The binder covers a broad surface of an AMMECR1 domain-containing protein from Fusobacteriales, where hydrophobic strand residues lie among charged loops and helices.

Target sequence: MYEAKSIYVKLAWETIKNYVANIKEEKIDKSEELKVKRSCFVTLHKKNGELRGCIGTILPVREDLYEEIRGNAISACSRDPRFMAVTEDELENLTVSVDVLTEPEIVKNIEELNPKIYGIILVDQFGRQGVLLPDLDGVDTIDEQISIVKQKAGMPFGTKIEDLTIYKFEAKRFF

Starting binder: MERREVEVELGGREYELYVDERDEVVAREVEHRGRPLLFLSFRGRDEDGREVLHFSVDPDLEPFR

Here is the predicted structure of the unmutated complex.
Amino acid sequence: MYEAKSIYVKLAWETIKNYVANIKEEKIDKSEELKVKRSCFVTLHKKNGELRGCIGTILPVREDLYEEIRGNAISACSRDPRFMAVTEDELENLTVSVDVLTEPEIVKNIEELNPKIYGIILVDQFGRQGVLLPDLDGVDTIDEQISIVKQKAGMPFGTKIEDLTIYKFEAKRFF
Amino acid sequence: MERREVEVELGGREYELYVDERDEVVAREVEHRGRPLLFLSFRGRDEDGREVLHFSVDPDLEPFR
């Protein structure tokens, strides 16, 4: 059975186990770390390294990180459109990680970006927006990061950077 | 409500997705370094009726680093 090393991951894992096994949750005391309002991603992998589910929010939509992690954990194991819902017999072969995000900051010039440190959000004048997390394998340059996010947002290929509002954020991963 | 398996064609490729008909799912194929990546977002209401926009990550661009 997977053994979590952080309180964020412990919460996510307990939520997933209880949800999948249809067990009524027991209250877990909120440490101060969980009382802050933050967004997160919850990621499940098989022990062989394959992705099994990953769902998150870029801006927090729940009261605090405690509830944000619980909600995203349930979605990661049951609502990721790429996968069937996780079944109880799969649990022994899964691991969980949690990425906790900082509040996005507006960027005034592209030299502030760094795809290994910062994720980005792009917003155009029509309200189209896209996001990409930081420190992703295969995303090495600012131009690559921007290109992917424009495509994710459905923006025309030739959309100029000066026409976009750009935000950056960090994501810290926990095991 | 049960999720259904649906086939979606993007860029000449077929993808199988499991969707709840009440959720708004947006799937886009993105070209990166000559290969296709699949990105998803979905919007639906949580247990409290709050509309939530969720994002998933492409397996080849996992945020594990």
């Amino acid at each position: 059975m997977y053994e979590a090393k952080s309180i964020y991951v412990k919460l996510a894992w307990e939520t997933i186990k209880n949800y999948v096994a249809n067990i009524k949750e027991e209250k877990i005391d909120k440490s101060e770390e969980l009382k802050v309002k933050r967004s997160c991603f919850v990621t499940l992998h098989k022990k062989n390294g394959e992705l099994r589910g990953c769902i998150g929010t870029i801006l927090p939509v729940r009261e605090d990180l405690y509830e944000e992690i619980r909600g995203n954990a349930i979605s990661a194991c049951s609502r990721d459109p790429r996968f069937m819902a996780v079944t109880e017999d799969e649990l022994e072969n899964l691991t969980v990680s949690v990425d906790v995000l900082t509040e996005p900051e507006i960027v005034k010039n592209i030299e502030e970006l760094n795809p290994k440190i910062y994720g980005i959000i792009l917003v155009d004048q029509f309200g189209r927006q896209g996001v990409l997390l930081p420190d992703l394998d295969g995303v090495d340059t600012i131009d690559e990061q921007i290109s992917i996010v424009k495509q994710k947002a459905g923006m025309p290929f030739g959309t100029k950077i000066e026409d976009l509002t750009i935000y950056k954020f960090e994501a810290k991963r926990f095991f | 409500m049960e999720r259904r398996e649906v086939e979606v064609e993007l860029g000449g490729r077929e993808y199988e997705l499991y969707v709840d008909e009440r959720d708004e799912v947006v799937a886009r194929e993105v070209e990166h370094r000559g290969r296709p990546l699949l990105f998803l977002s979905f919007r639906g209401r949580d247990e409290d009726g709050r509309e939530v926009l969720h994002f998933s990550v492409d397996p080849d661009l996992e945020p594990f680093r």

Structures and binding outcomes here are a computer model's predictions, not measurements. Each mutant is made from the reference, the best binder so far. Replaced residues belong to the binder, and the residues they contact belong to the target.

Q: Strand residue Tyr18 hydrogen-bonds backbone to backbone with target Pro81 and rests against Arg82, Phe83 and Met84; Ser56 only grazes the target. Would proline in place of Tyr18, with threonine in place of Ser56, bind better or worse than the reference?

A: Far worse, by prediction. The mutant cannot be placed reliably. Proline lacks an amide hydrogen and may disrupt the strand, though threonine could contribute.

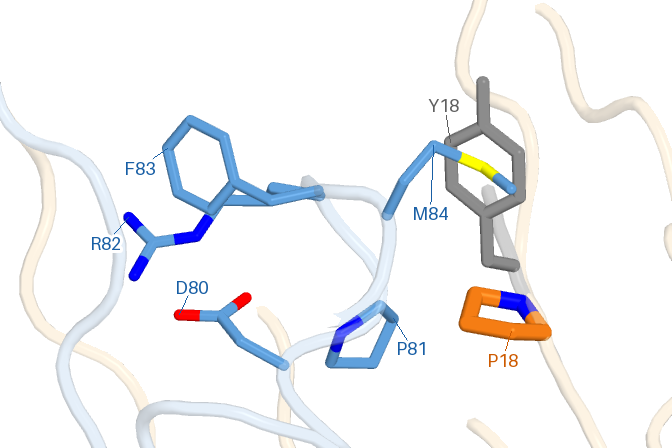
Proline (orange) in place of Tyr18 (gray), with target Pro81, Arg82, Phe83 and Met84 (blue). Throughout, dashed lines are the polar contacts of just the one model drawn; the text follows the consensus of the predictions, so the two can differ.

Q: Loop residues Asp20 and Glu47 make no lasting target contact. Is binding worse with leucine in place of Asp20 and histidine in place of Glu47?

A: No, predicted binding is better, and both are carried forward. His47 meets Ile74, Leu20 brushes Arg79, and binder Asp46 gains a salt bridge to Arg79. Added packing may help, but neither replacement is tested alone.

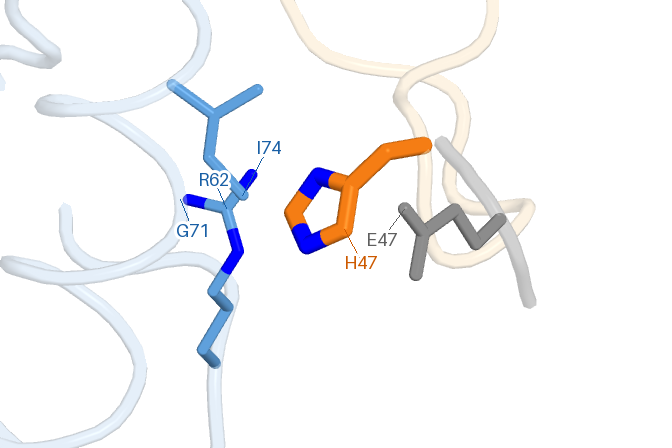
Histidine in place of Glu47, with target Arg62, Gly71 and Ile74.

Q: Loop residue Pro59 lies against Thr43, Leu51 and Cys54. Is the mutant with aspartate in place of Pro59 worse at binding?

A: Yes, it is predicted to be worse. Only the Leu51 contact remains, and binder Val57 loses its backbone bond to Cys54. Proline's rigidity probably holds this loop in position.

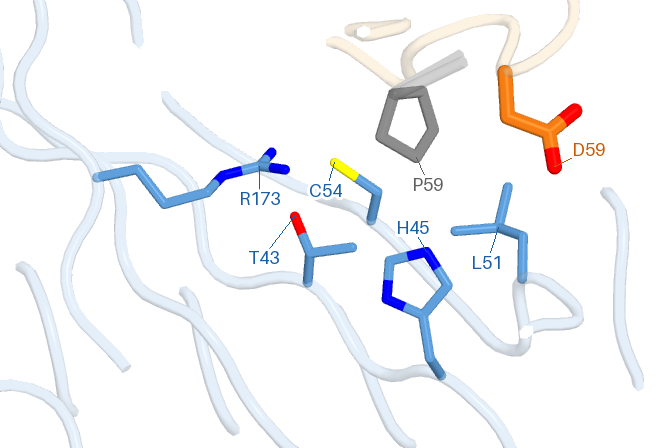
Aspartate in place of Pro59, with target Thr43, Leu51 and Cys54.

Q: In that loop, Val57 touches Phe41 and Cys54, and its backbone bonds to Cys54 and Arg82. Would histidine in place of Val57 bind better or worse?

A: Better, the model predicts, and this becomes the reference. His57 keeps Phe41 and both bonds, reaches Leu132, Leu133 and Leu136, and hydrogen-bonds to the Leu133 backbone. The larger ring seems to fill hydrophobic space while satisfying a polar group.

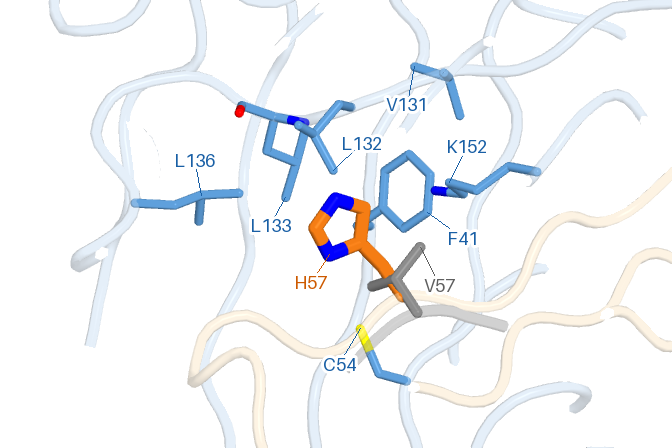
Histidine in place of Val57, with target Phe41, Leu132, Leu133 and Leu136.

Q: Strand residue Leu38 leans on Arg82. Is binding worse with asparagine in place of Leu38?

A: Yes, computed binding is far worse. Asn38 loses the contact, and binder Leu40 leaves Pro81. A polar amide probably covers arginine's hydrocarbon stem poorly.

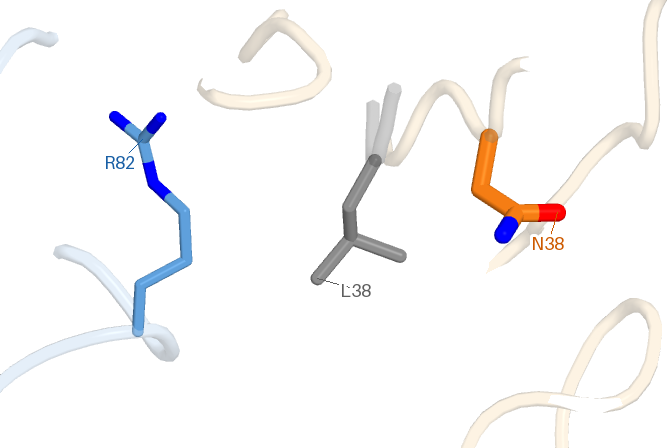
Asparagine in place of Leu38, with target Arg82.

Q: Loop residue Arg3 touches Arg79 and hydrogen-bonds to the backbones of Ser78, Asp80 and Phe83; strand residue Glu29 skims Gln151. Do valine in place of Arg3 and alanine in place of Glu29 make a worse binder?

A: Yes, far worse in the model. Neither new residue holds a target contact. Losing arginine's hydrogen bonds is the likelier cause, though it is not isolated.

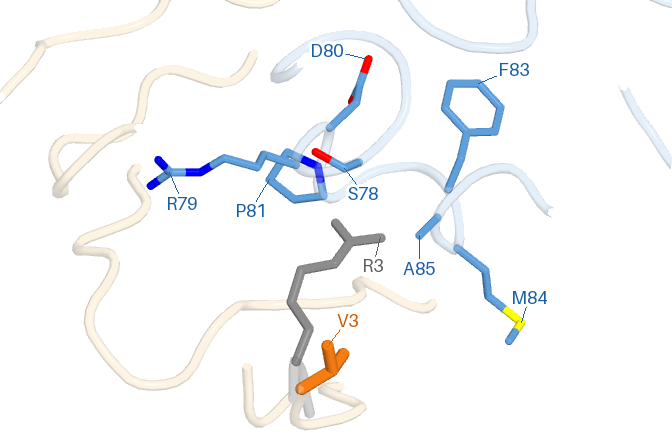
Valine in place of Arg3, with target Ser78, Asp80 and Phe83.

Q: Arg3 makes those same bonds, while strand residue Phe42 sits against Ile55, Arg79 and Pro81. Would tyrosine in place of each bind better or worse?

A: Far worse, by prediction, with no dependable bound arrangement. Tyrosine may fail to replace arginine's bonds, or its hydroxyl may crowd position 42.

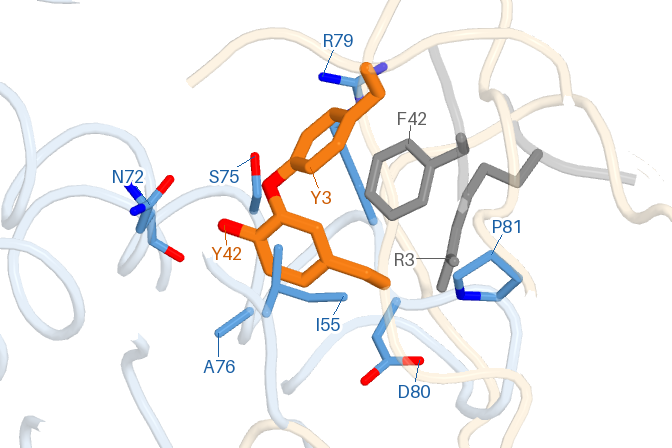
Tyrosines in place of Arg3 and Phe42, laid onto the reference's pose, with target Ile55, Arg79 and Pro81.

Q: Strand residue Glu16 grazes Pro81 and Arg82, and His57 nestles among the target's leucines. Is binding worse with alanine in place of Glu16 and aspartate in place of His57?

A: Yes, modelled binding is far worse. Ala16 still grazes Pro81. Asp57 gains a salt bridge to Lys152 but loses the leucines, suggesting that charge pairing cannot replace the ring's fit.

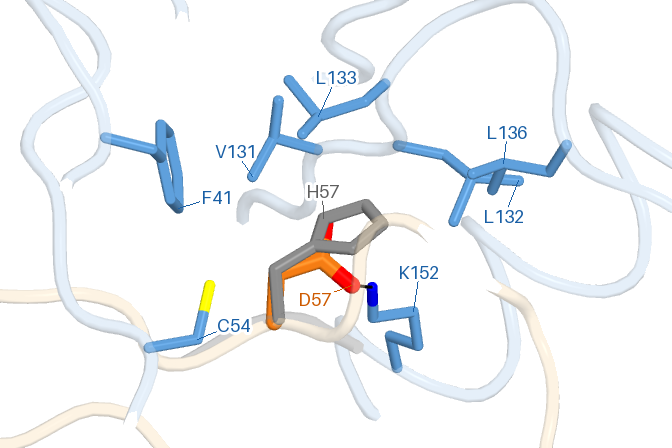
Aspartate in place of His57, with target Leu132, Leu133, Leu136 and Lys152.

Q: His47 rests on Ile74, in a target helix. Is the mutant with asparagine in place of His47 worse at binding?

A: Yes, it is predicted to be far worse. Asn47 only brushes target Tyr19 and Ile74, so the ring's broader surface probably matters.

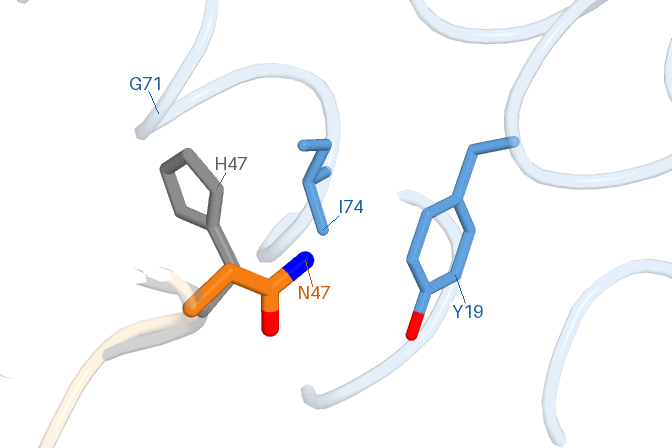
Asparagine in place of His47, with target Tyr19, Gly71 and Ile74.

Q: Leu38 touches Arg82; strand residue Phe55 contacts Phe41, Ile58, Gln129 and Val131 and pairs backbones with Gly56. Would alanine in place of Leu38, with tyrosine in place of Phe55, bind better or worse?

A: Far worse, the model predicts. Ala38 loses Arg82, and Tyr55 retains only Phe41 and Val131. The shortened side chain and a hydroxyl in hydrophobic surroundings may both hurt.

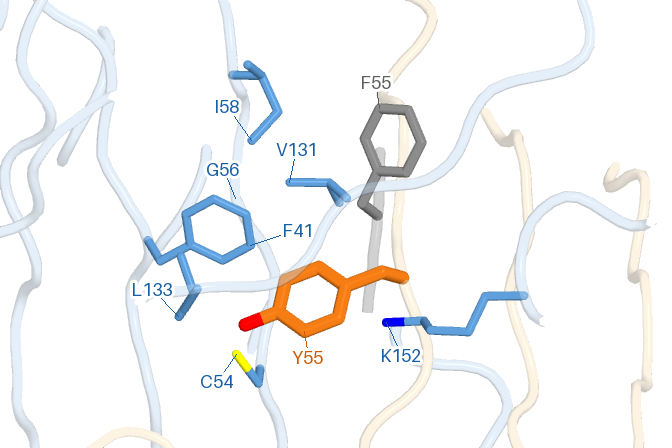
Tyrosine in place of Phe55, with target Phe41, Gly56, Ile58 and Val131.

Q: On the same strand, Leu53 lightly touches the region around Thr57, and Ser56 that around Cys54 and Arg82. Is binding worse with threonine in place of Leu53 and glutamate in place of Ser56?

A: Yes, computed binding is far worse. Thr53 still skims Thr57. Glu56 forms a salt bridge with Arg82 but approaches Asp80, where repulsion may outweigh that gain.

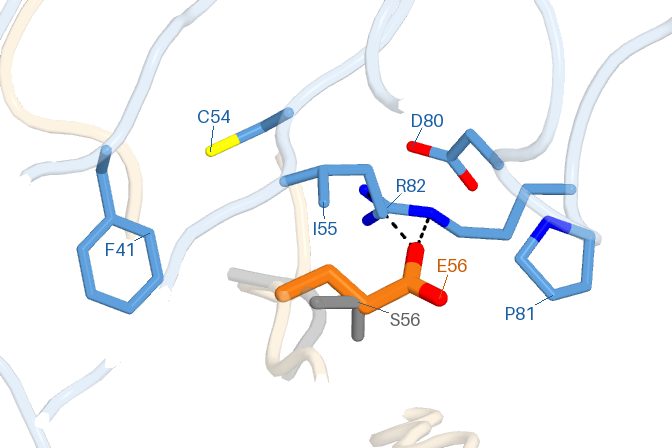
Glutamate in place of Ser56, with target Asp80 and Arg82.

Q: On neighbouring strands, Asp46 forms salt bridges with Arg62 and Arg79, while His54 touches Ile55 and hydrogen-bonds to Ser75. Do asparagine in place of Asp46 and isoleucine in place of His54 make a worse binder?

A: Yes, far worse by prediction. Neutral Asn46 loses the bridges, and Ile54 keeps only Ile55. Either polar loss could be responsible.

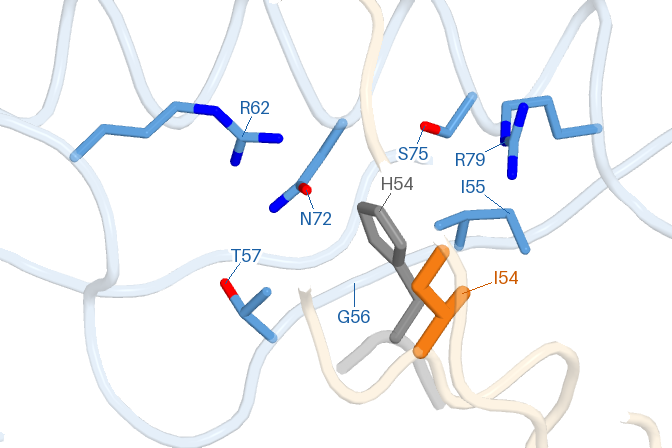
Isoleucine in place of His54, with target Ile55 and Ser75.

Q: Phe55 sits among Phe41, Ile58, Gln129 and Val131. Would histidine in place of Phe55 bind better or worse?

A: Far worse in the model. His55 keeps Phe41, Ile58 and the backbone pairing but loses Gln129 and Val131. This patch apparently prefers a fully nonpolar ring.

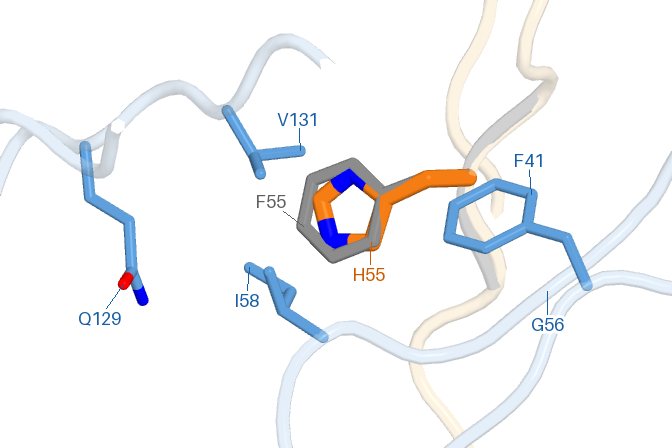
Histidine in place of Phe55, with target Phe41, Ile58, Gln129 and Val131.

Q: Strand residue Phe39 lies along Lys152. Is binding worse with leucine in place of Phe39?

A: Yes, predicted binding is far worse. Leu39 still touches Lys152, but binder Val30 and Glu31 lose contacts with that target helix. The ring may brace their strand.

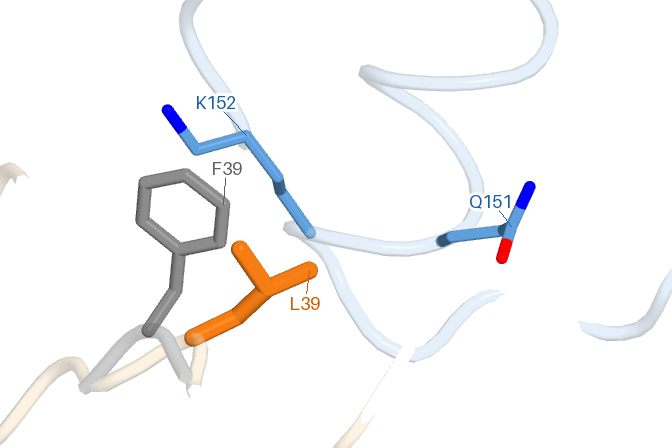
Leucine in place of Phe39, with target Gln151 and Lys152.

Q: Loop residue Arg33 bonds to the Gly138 backbone and forms salt bridges with Asp140 and Glu144. Is the mutant with asparagine in place of Arg33 worse at binding?

A: Yes, it is expected to be worse. Asn33 merely grazes Asp137 and Gly138, probably lacking the reach and charge for this acidic patch.

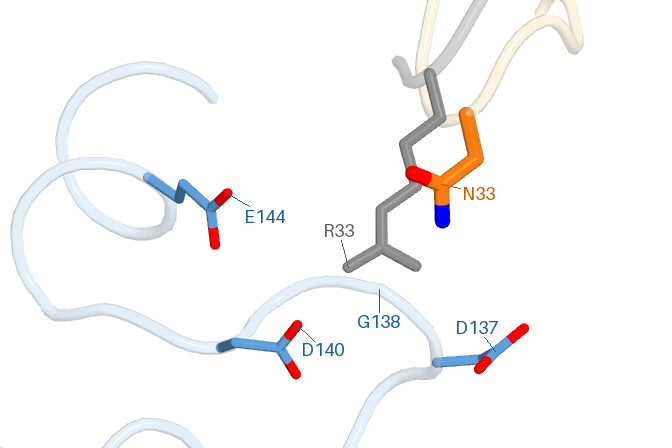
Asparagine in place of Arg33, with target Gly138, Asp140 and Glu144.

Q: Asp46 pairs with Arg62 and Arg79, and Phe55 covers the patch around Phe41. Would glutamine in place of each bind better or worse?

A: Far worse, by prediction. Gln46 trades salt bridges for hydrogen bonds to Arg62 and Ser75, and Gln55 keeps only Ile58. Lost charge and lost aromatic packing may both contribute.

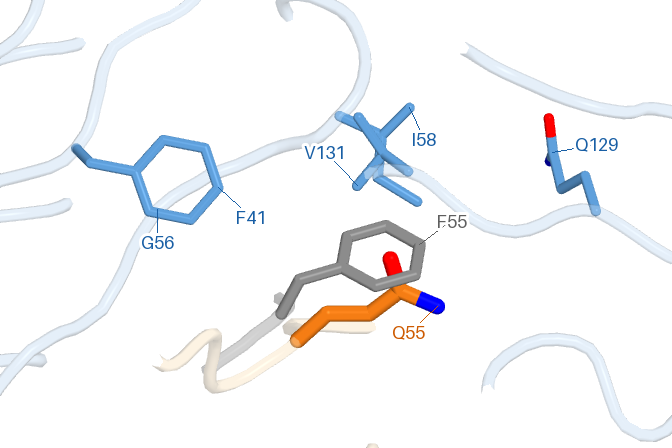
Glutamine in place of Phe55, with target Phe41, Ile58 and Val131.

Q: Which design comes out best?

A: The one with leucine in place of Asp20 and histidines in place of Glu47 and Val57. It is predicted to bind far better than the start, with a confidently modelled interface.

Final binder: MERREVEVELGGREYELYVLERDEVVAREVEHRGRPLLFLSFRGRDHDGREVLHFSHDPDLEPFR

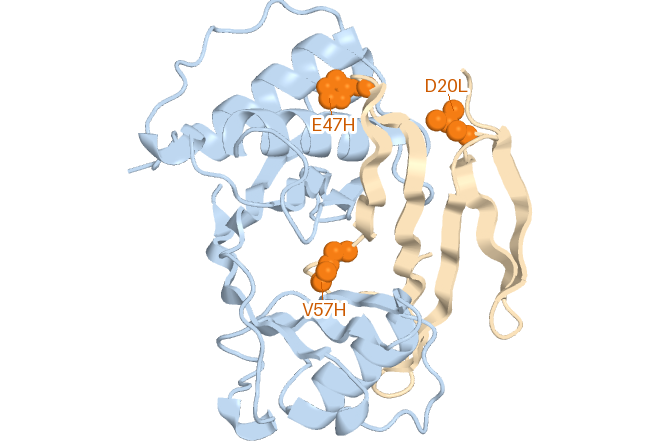
The final complex, target pale blue and binder pale orange, with Leu20, His47 and His57 as orange spheres.

Q: What does this target want from a binder?

A: The predictions favor binder Phe55 on the hydrophobic strand patch, His57 reaching the target's leucines, and a rigid Pro59 beside it. They also favor nonpolar Leu38 against target Arg82, aromatic Phe39 against Lys152, the His47 ring against Ile74, and long, positive Arg33 at the acidic patch.

Paired replacements suggest, less firmly, keeping the binder's hydrogen-bonding Arg3 and His54, aromatic Tyr18 and Phe42, negative Asp46 and small Ser56. The predictions disfavor shrinking the packing residues or making them more polar, and probably also proline within a strand or an acid beside target Asp80.